The starting design was an 85-residue minibinder set against a bacterial four-helix bundle protein.

Target sequence: MLSQVIEGVVKLLGPVATLSKDRRELKDSALRAISTALDETYLYYRDLGKGSQRNMDREAQLAKYWSAAAIPMRHFDDQLASICDHKSEYWVNPDNYSDEQVVHLGIELGEVRQAYRKMLSPISSYGRR

Starting binder sequence: MTLKEFFEEADRIFRKNGLDTSVFERMYEAAEEGDVEETLDVIDELLEKNGLYAEENRELGILIKMSFDSVLIVAVRLARRKAAQ

Backbone model:
Amino acid sequence: MLSQVIEGVVKLLGPVATLSKDRRELKDSALRAISTALDETYLYYRDLGKGSQRNMDREAQLAKYWSAAAIPMRHFDDQLASICDHKSEYWVNPDNYSDEQVVHLGIELGEVRQAYRKMLSPISSYGRR
Amino acid sequence: MTLKEFFEEADRIFRKNGLDTSVFERMYEAAEEGDVEETLDVIDELLEKNGLYAEENRELGILIKMSFDSVLIVAVRLARRKAAQ
């Protein structure tokens, strides 16, 4: 569920854990890769919204960006890395997903929903850590 | 989960964590109409209102964008469905 994502991220943004310099640099590298994938994804949607036609080469590039983000993220967080892989799989062939799957999925892009949206964490009020 | 249910749950979680949800109704309506550009603009407004572009909130902003891109996928698919009718 979305709540798991927010609560997990709030924990990540809490007081700086005693991360080694190398660990912080790895985290920063992974977040930069995800940010690149997100920026390119959002720019593509912006272009589609302005009337651009679907562009298969850009969709292939999106799949590559998400796959590339999964690599460094795998060293830091397995669930987020899996989400990056699932986003890549979506962009490889978006037409393999039925409209019903995608409409219900506004939330369930393959297995991404389970990694993001299941709420099992007790940290919903965590913001003070 | 429907898009409406997504926004109801998101609203509960955001409010519980002190985050502003004033734009959620507009975002839901834009997405339901297949208005991708407006949906994008409202997502940006959500991030701005909650300080999610600030460095100390960068990770939260990134993860919220990863979650809310599903709303954009739904908006695009709804737009395509309308065009096909």

The binder's fourth helix made most of the contacts. Its Ile62 and Met66 lay against target Ile34 and Leu38, while its Leu72, Ile73 and Val76 gathered around target Tyr45. Salt bridges joined binder Glu59 to target Lys27, binder Asp69 to target Lys87 and binder Arg77 to target Asp99. The third helix covered the target from Tyr42 to Lys50, and the first reached target Ile6 and Ile107.

All structures and changes in binding described here were computed, not measured. Each variant was made from, and compared with, the baseline, meaning the best design up to that point.

## Variant 1: positions 36 and 43

Mutating valine 36 to leucine and isoleucine 43 to arginine was predicted to be severely damaging. Binder Val36 had rested against target Tyr45 and Gly49, and binder Ile43 against target Tyr42. The variant could not be placed reliably on the target. Extra bulk or a charge beside an aromatic ring may have disturbed the fit, but the mutations were not tested separately.

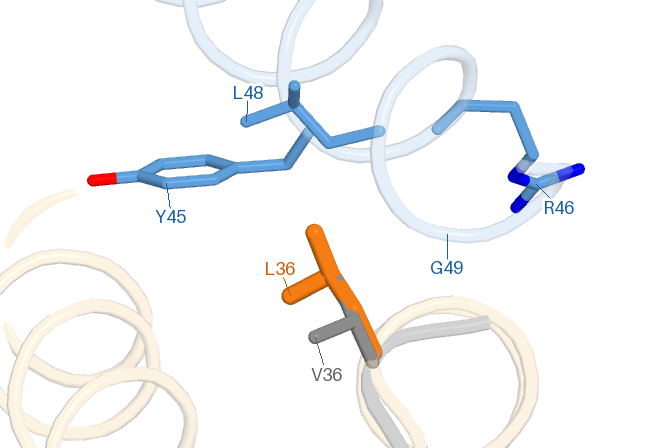
Valine 36 to leucine, overlaid on the baseline pose near target Tyr45 and Gly49, with the old side chain gray, the new one orange and target residues blue. Throughout, dashed lines are the polar contacts of just the one model drawn; some don't hold up in repeat predictions, and the text doesn't count them.

## Variant 2: position 77

With arginine 77 changed to leucine, predicted affinity fell steeply. Binder Arg77 had hydrogen-bonded to the backbone of target Pro94 and Tyr97, paired with Asp99 and leaned on Val102. Leucine can supply nonpolar contact but neither charge nor side-chain hydrogen bonds, which probably explains why no convincing complex emerged.

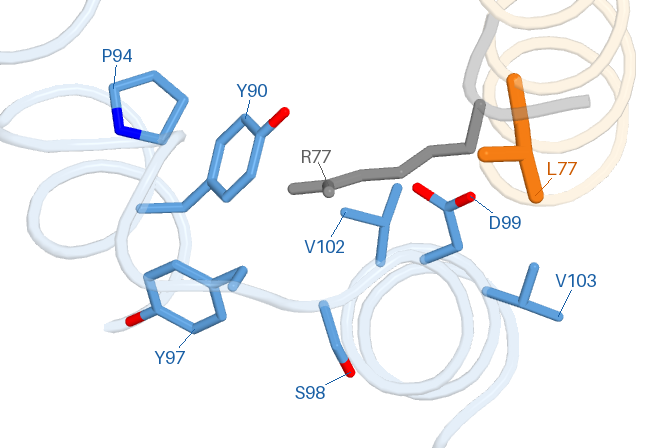
Arginine 77 to leucine, with target Pro94, Tyr97, Asp99 and Val102.

## Variant 3: positions 56 and 65

Glutamate 56 to aspartate, together with lysine 65 to arginine, was predicted to be tolerated. Binder position 56 gave up only a glancing contact with target Leu13. Binder Arg65 no longer lay against the side of target Tyr42, but retained a backbone hydrogen bond with it, the Leu38 contact and the Asp39 salt bridge. Another long, positive side chain evidently did much the same job. The baseline stayed unchanged.

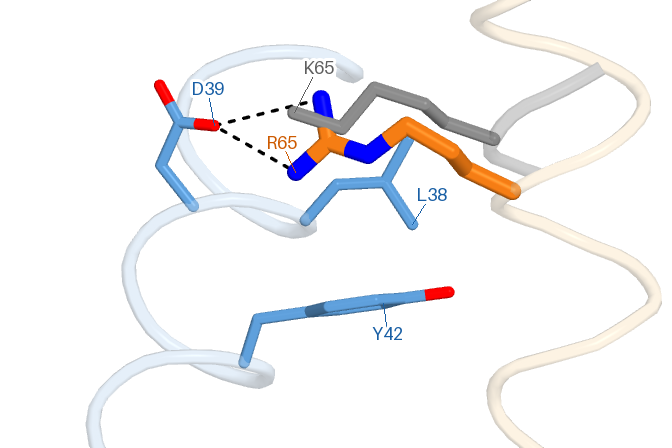
Lysine 65 to arginine, with target Leu38, Asp39 and Tyr42.

## Variant 4: positions 69 and 77

Changing aspartate 69 to glutamate and arginine 77 to lysine was expected to hurt badly. Binder Asp69 had touched target Tyr42 and paired with Lys87, and the variant's placement was too uncertain to show what survived. Both mutations preserved charge, but glutamate reaches farther than aspartate, and lysine lacks arginine's flat fan of hydrogen-bond donors. Either difference could have mattered.

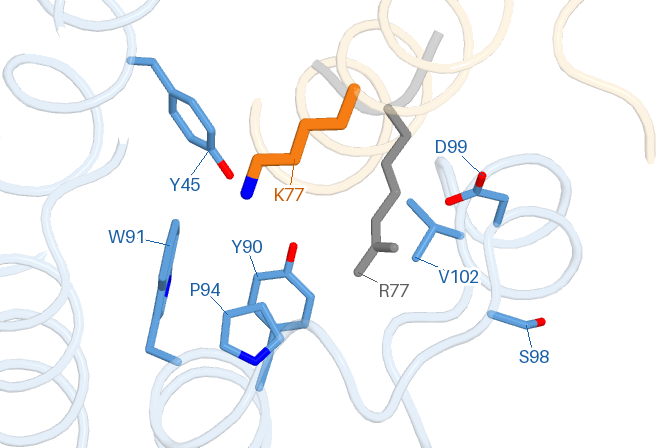
Arginine 77 to lysine, overlaid on the baseline pose near target Pro94, Asp99 and Val102.

## Variant 5: position 37

Glutamate 37 to tryptophan was computed to be strongly unfavorable. Binder Glu37 had sat against target Gly49 and Lys50, at the end of a helix. The model found no dependable arrangement with tryptophan, whose large, rigid ring may have been hard to fit so close to the target's backbone.

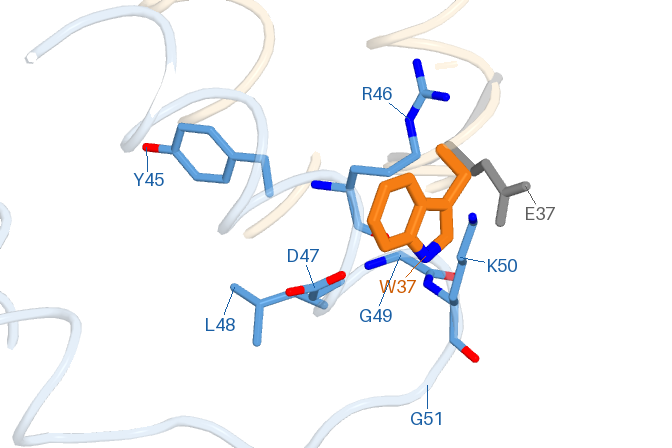
Glutamate 37 to tryptophan, overlaid on the baseline pose near target Gly49 and Lys50.

## Variant 6: position 37

Predicted affinity held roughly steady when glutamate 37 became aspartate. The shorter acid traded its close fit against target Gly49 and Lys50 for a salt bridge with Lys50. Exposed salt bridges compete with water and often add little, which may explain the even exchange. The mutation was not kept.

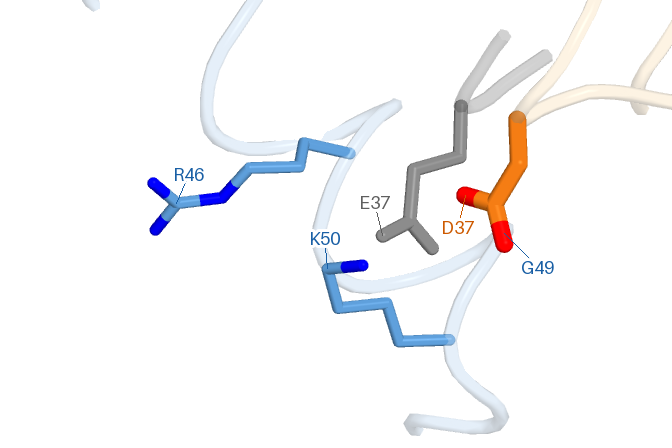
Glutamate 37 to aspartate, with target Arg46, Gly49 and Lys50.

## Variant 7: positions 65 and 81

Mutating lysine 65 to proline and arginine 81 to leucine was predicted to be highly damaging, and left no trustworthy model of the complex. Binder Lys65 had engaged target Leu38, Asp39 and Tyr42, whereas binder Arg81 only grazed target Asp99. Proline was the likelier cause, though it was not isolated: it lacks the backbone NH a helix needs and could distort the main binding helix.

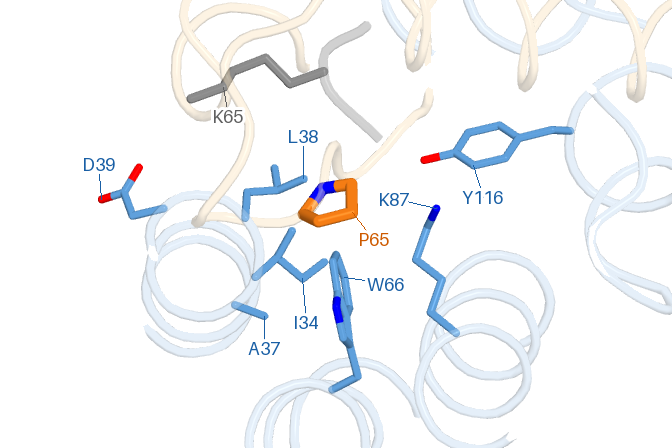
Lysine 65 to proline, overlaid on the baseline pose near target Leu38 and Asp39.

## Variant 8: position 13

Isoleucine 13 to tyrosine was expected to help. In the binder's first helix, Ile13 had touched target Ser3 and Ile6, whereas Tyr13 lay against target Leu109 and Arg113. The binder also settled differently, bringing its Leu60 to target Tyr116 and drawing its Met1 and Phe6 away from target Ile107. An aromatic ring suits leucine and arginine neighbors, but the benefit may have come from the repositioning. This variant became the baseline.

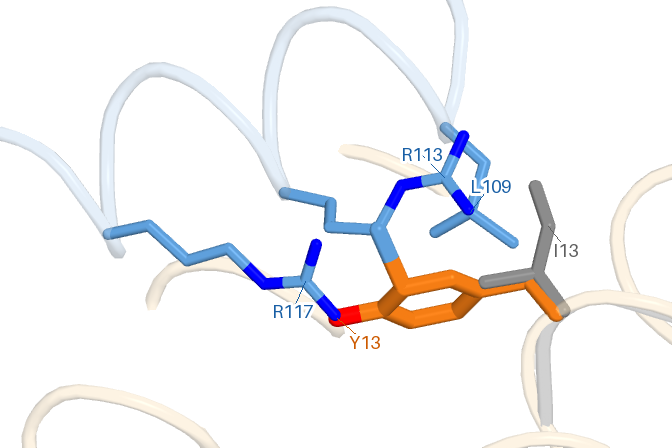
Isoleucine 13 to tyrosine, with the old binder overlaid on the new pose near target Leu109, Arg113 and Arg117.

## Variant 9: positions 61 and 80

Predicted affinity rose when glycine 61 became leucine and arginine 80 became tryptophan. Binder Arg80 had held its positive charge close to target Arg54. Trp80 removed that repulsion and lay against both Arg54 and Leu48 of the target. Binder position 61 had no consistent target contact before or after, although leucine may have steadied the helix, so the credit could not be divided. Elsewhere, binder Glu37 formed a salt bridge with target Lys50, and binder Tyr13 left target Leu109. Both mutations joined the baseline.

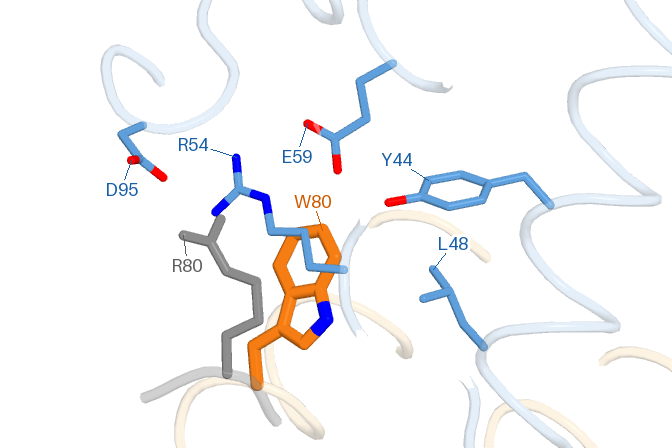
Arginine 80 to tryptophan, with target Tyr44, Leu48 and Arg54.

## Variant 10: positions 41 and 44

Aspartate 41 to methionine, paired with aspartate 44 to serine, was computed to be about neutral. Binder Asp41 had formed a salt bridge with target Arg46, and methionine offered no contact in its place. Binder position 44 stayed clear of the target throughout. That bridge therefore seemed dispensable, and the baseline stood.

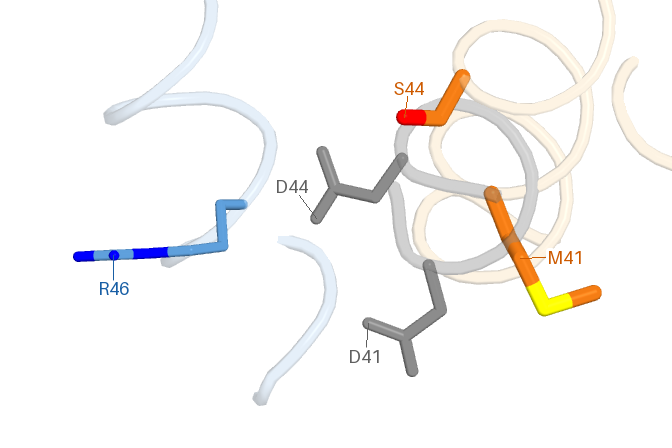
Aspartate 41 to methionine and aspartate 44 to serine, with target Arg46.

## Variant 11: position 13

Replacing tyrosine 13 with valine was predicted to be tolerated. In this baseline, binder Tyr13 no longer had a persistent target partner, and Val13 merely brushed target Arg113. The ring thus appeared unnecessary here, a reminder that a residue's value can depend on the surrounding design. With nothing gained, tyrosine stayed.

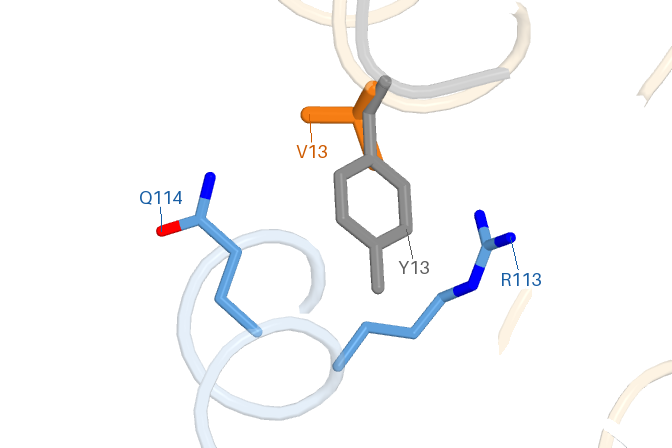
Tyrosine 13 to valine, with the old binder overlaid on the new pose near target Arg113 and Gln114.

## Variant 12: positions 64 and 70

Predicted affinity dropped sharply with isoleucine 64 changed to lysine and serine 70 to glutamine. Binder Ser70 had by now been hydrogen-bonding to the backbone of target Val102, while binder Ile64 made no regular target contact. The variant had no well-defined binding position. Glutamine may have been too long for serine's place, or lysine may have unsettled the binder's own fold.

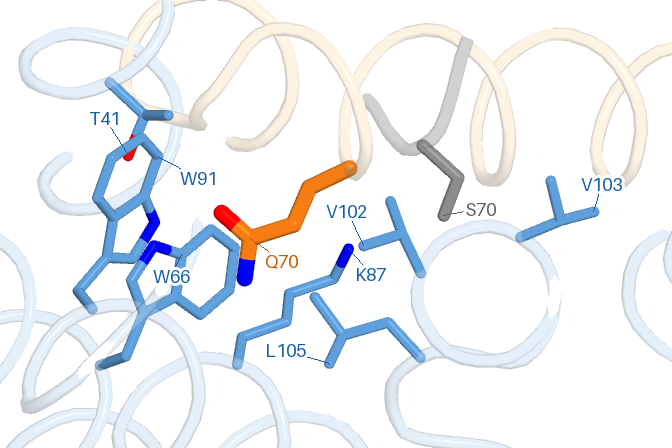
Serine 70 to glutamine, overlaid on the baseline pose near target Lys87, Trp91 and Val102.

## Variant 13: positions 14 and 77

Phenylalanine 14 to tryptophan and arginine 77 to valine were together computed to be very unfavorable, with no credible complex. Binder Phe14 had no stable target contact in this baseline. Valine, like leucine earlier, could not replace the polar bonds to target Pro94, Tyr97 and Asp99. That loss was a plausible cause, although the larger ring at position 14 might have contributed.

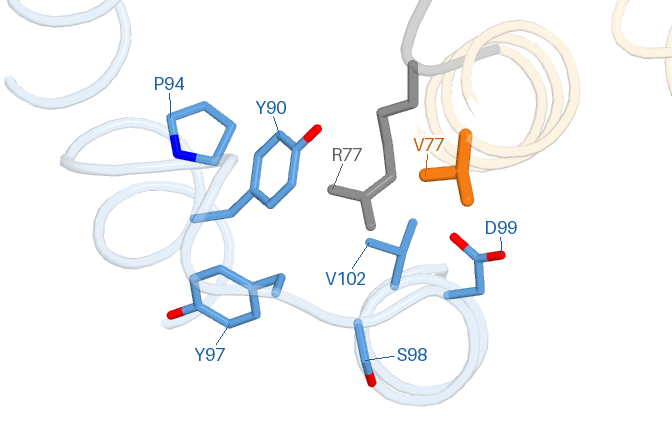
Arginine 77 to valine, with target Pro94, Tyr97, Asp99 and Val102.

## Variant 14: position 60

Leucine 60 to isoleucine left predicted affinity essentially unchanged. Binder Leu60 had no lasting target contact at this stage, and Ile60 reached target Val9. A small nonpolar contact from a side chain of equal size apparently counted for little, and leucine was retained.

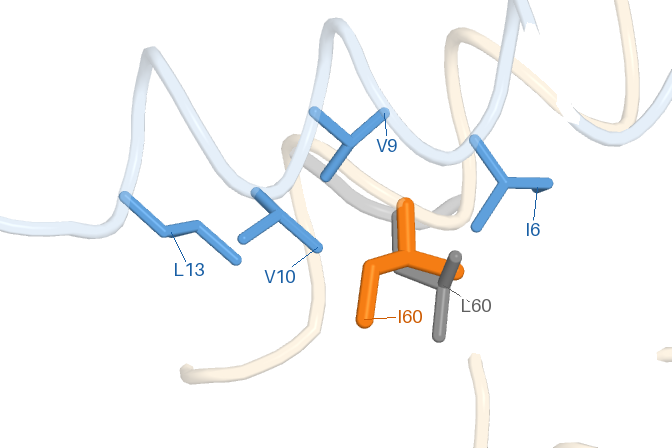
Leucine 60 to isoleucine, with target Ile6, Val9, Val10 and Leu13.

## Variant 15: positions 65 and 77

Changing lysine 65 to glutamate and arginine 77 to tyrosine was expected to hurt greatly. Binder Lys65 had still been in contact with target Leu38 and Tyr42, and glutamate could have brought a repelling charge near target Asp39. Tyrosine at binder position 77 could not form a salt bridge with target Asp99. The model failed to settle on a placement, and either mutation might have been responsible.

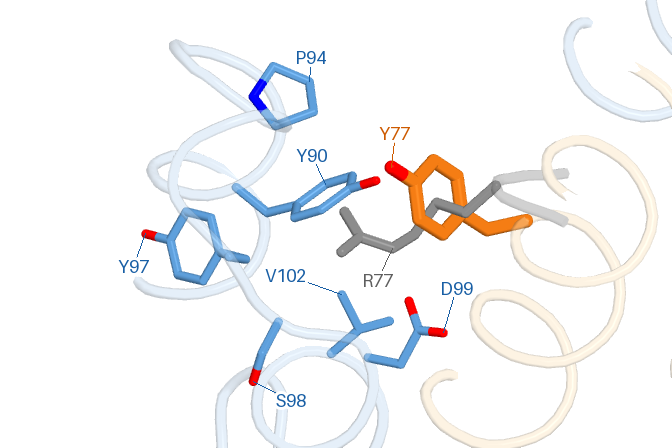
Arginine 77 to tyrosine, overlaid on the baseline pose near target Pro94, Tyr97 and Asp99.

## Variant 16: positions 40 and 72

Mutating leucine 40 to isoleucine and leucine 72 to methionine was predicted to make little difference. Binder Ile40 kept target Tyr45 and Arg46 but lost Tyr42, while binder Met72 still touched both tyrosines. This aromatic surface seemed to accept different nonpolar side chains of similar size. Neither mutation was carried forward.

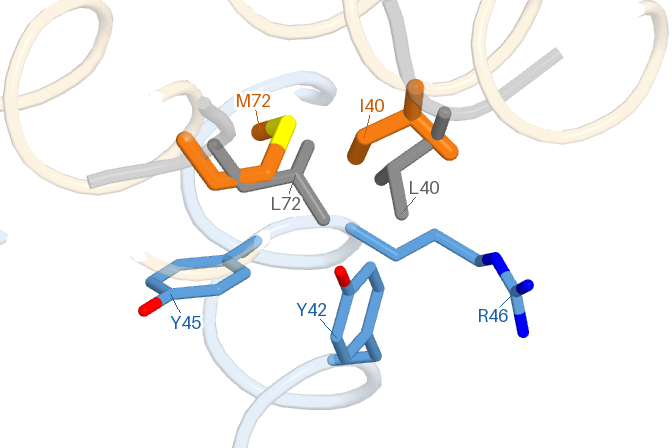
Leucine 40 to isoleucine and leucine 72 to methionine, with target Tyr42, Tyr45 and Arg46.

## Variant 17: position 77

Arginine 77 to alanine was predicted to be damaging. Binder Ala77 touched target Tyr90, but arginine's contacts with target Pro94, Tyr97, Asp99 and Val102 were gone. The binder moved, gaining a hydrogen bond from its Ser70 to target Lys87 and losing contact with target Val103. The penalty was milder than in the other variants at this position, perhaps because a small side chain left room to resettle. Arginine remained.

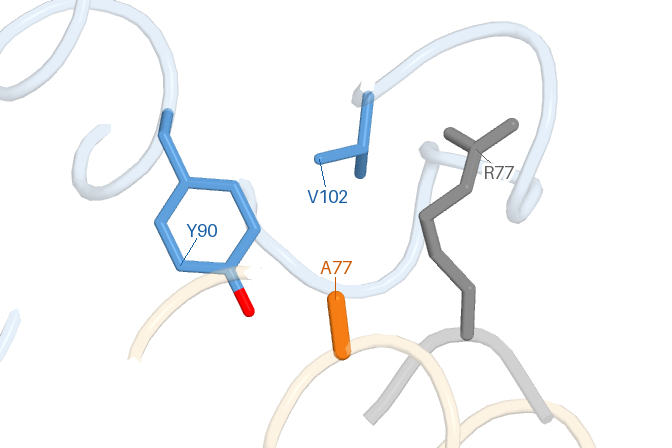
Arginine 77 to alanine, with the old binder overlaid on the new pose near target Tyr90 and Val102.

## Variant 18: position 2

Threonine 2 to isoleucine was computed to be roughly neutral. Near the binder's N-terminus, Thr2 had only skimmed target Glu100 and Val103, and Ile2 rested against target Asp99. Binder Glu5 reached target Ile107, while binder Met1 and Phe6 lost target Val103. These peripheral changes may have cancelled out, and the baseline was kept.

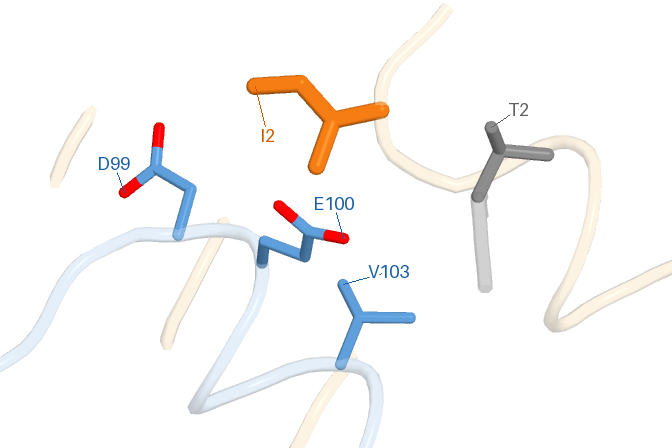
Threonine 2 to isoleucine, with target Asp99, Glu100 and Val103.

## The final design

The best design was variant 9, carrying isoleucine 13 to tyrosine, glycine 61 to leucine and arginine 80 to tryptophan. Its predicted affinity was far above that of the starting design, and its interface was modelled with confidence.

Final binder sequence: MTLKEFFEEADRYFRKNGLDTSVFERMYEAAEEGDVEETLDVIDELLEKNGLYAEENRELLILIKMSFDSVLIVAVRLAWRKAAQ

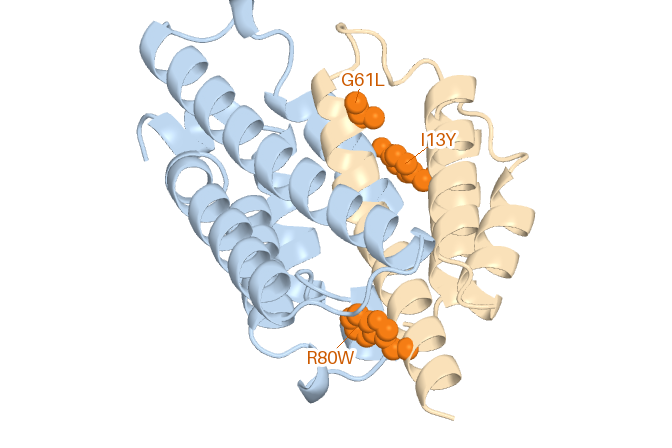
The final complex, with the target pale blue, the binder pale orange and the side chains that differ from the start as orange spheres.

## What the target wants from a binder

The predictions favored a helix with a nonpolar face and well-placed polar groups. Binder Ile62, Leu63 and Met66 covered the target surface formed by Leu31, Ile34, Leu38, Trp66 and Leu80, while binder Val36, Leu40, Leu72, Ile73 and Val76 surrounded target Tyr45. Several of these were never varied, so their importance was inferred from contacts alone.

The clearest preference was for arginine at binder position 77, facing target Asp99 and the backbone of Pro94 and Tyr97; every variant that replaced it lost predicted affinity. The models also supported lysine or arginine at binder position 65, an acid at 37 near target Lys50, and medium-sized nonpolar residues at 40 and 72. Results from paired mutations more tentatively favored aspartate at 69, serine at 70, and tryptophan at 80 against target Leu48 and Arg54, alongside leucine at 61. Binder positions 2, 41, 44, 56 and 60 appeared permissive, as did 13 in the final design.

The predictions argued against a bulky ring at binder position 37 and, less directly, against proline or an acid at 65, larger side chains at 36, 43 and 70, and a positive charge facing target Arg54.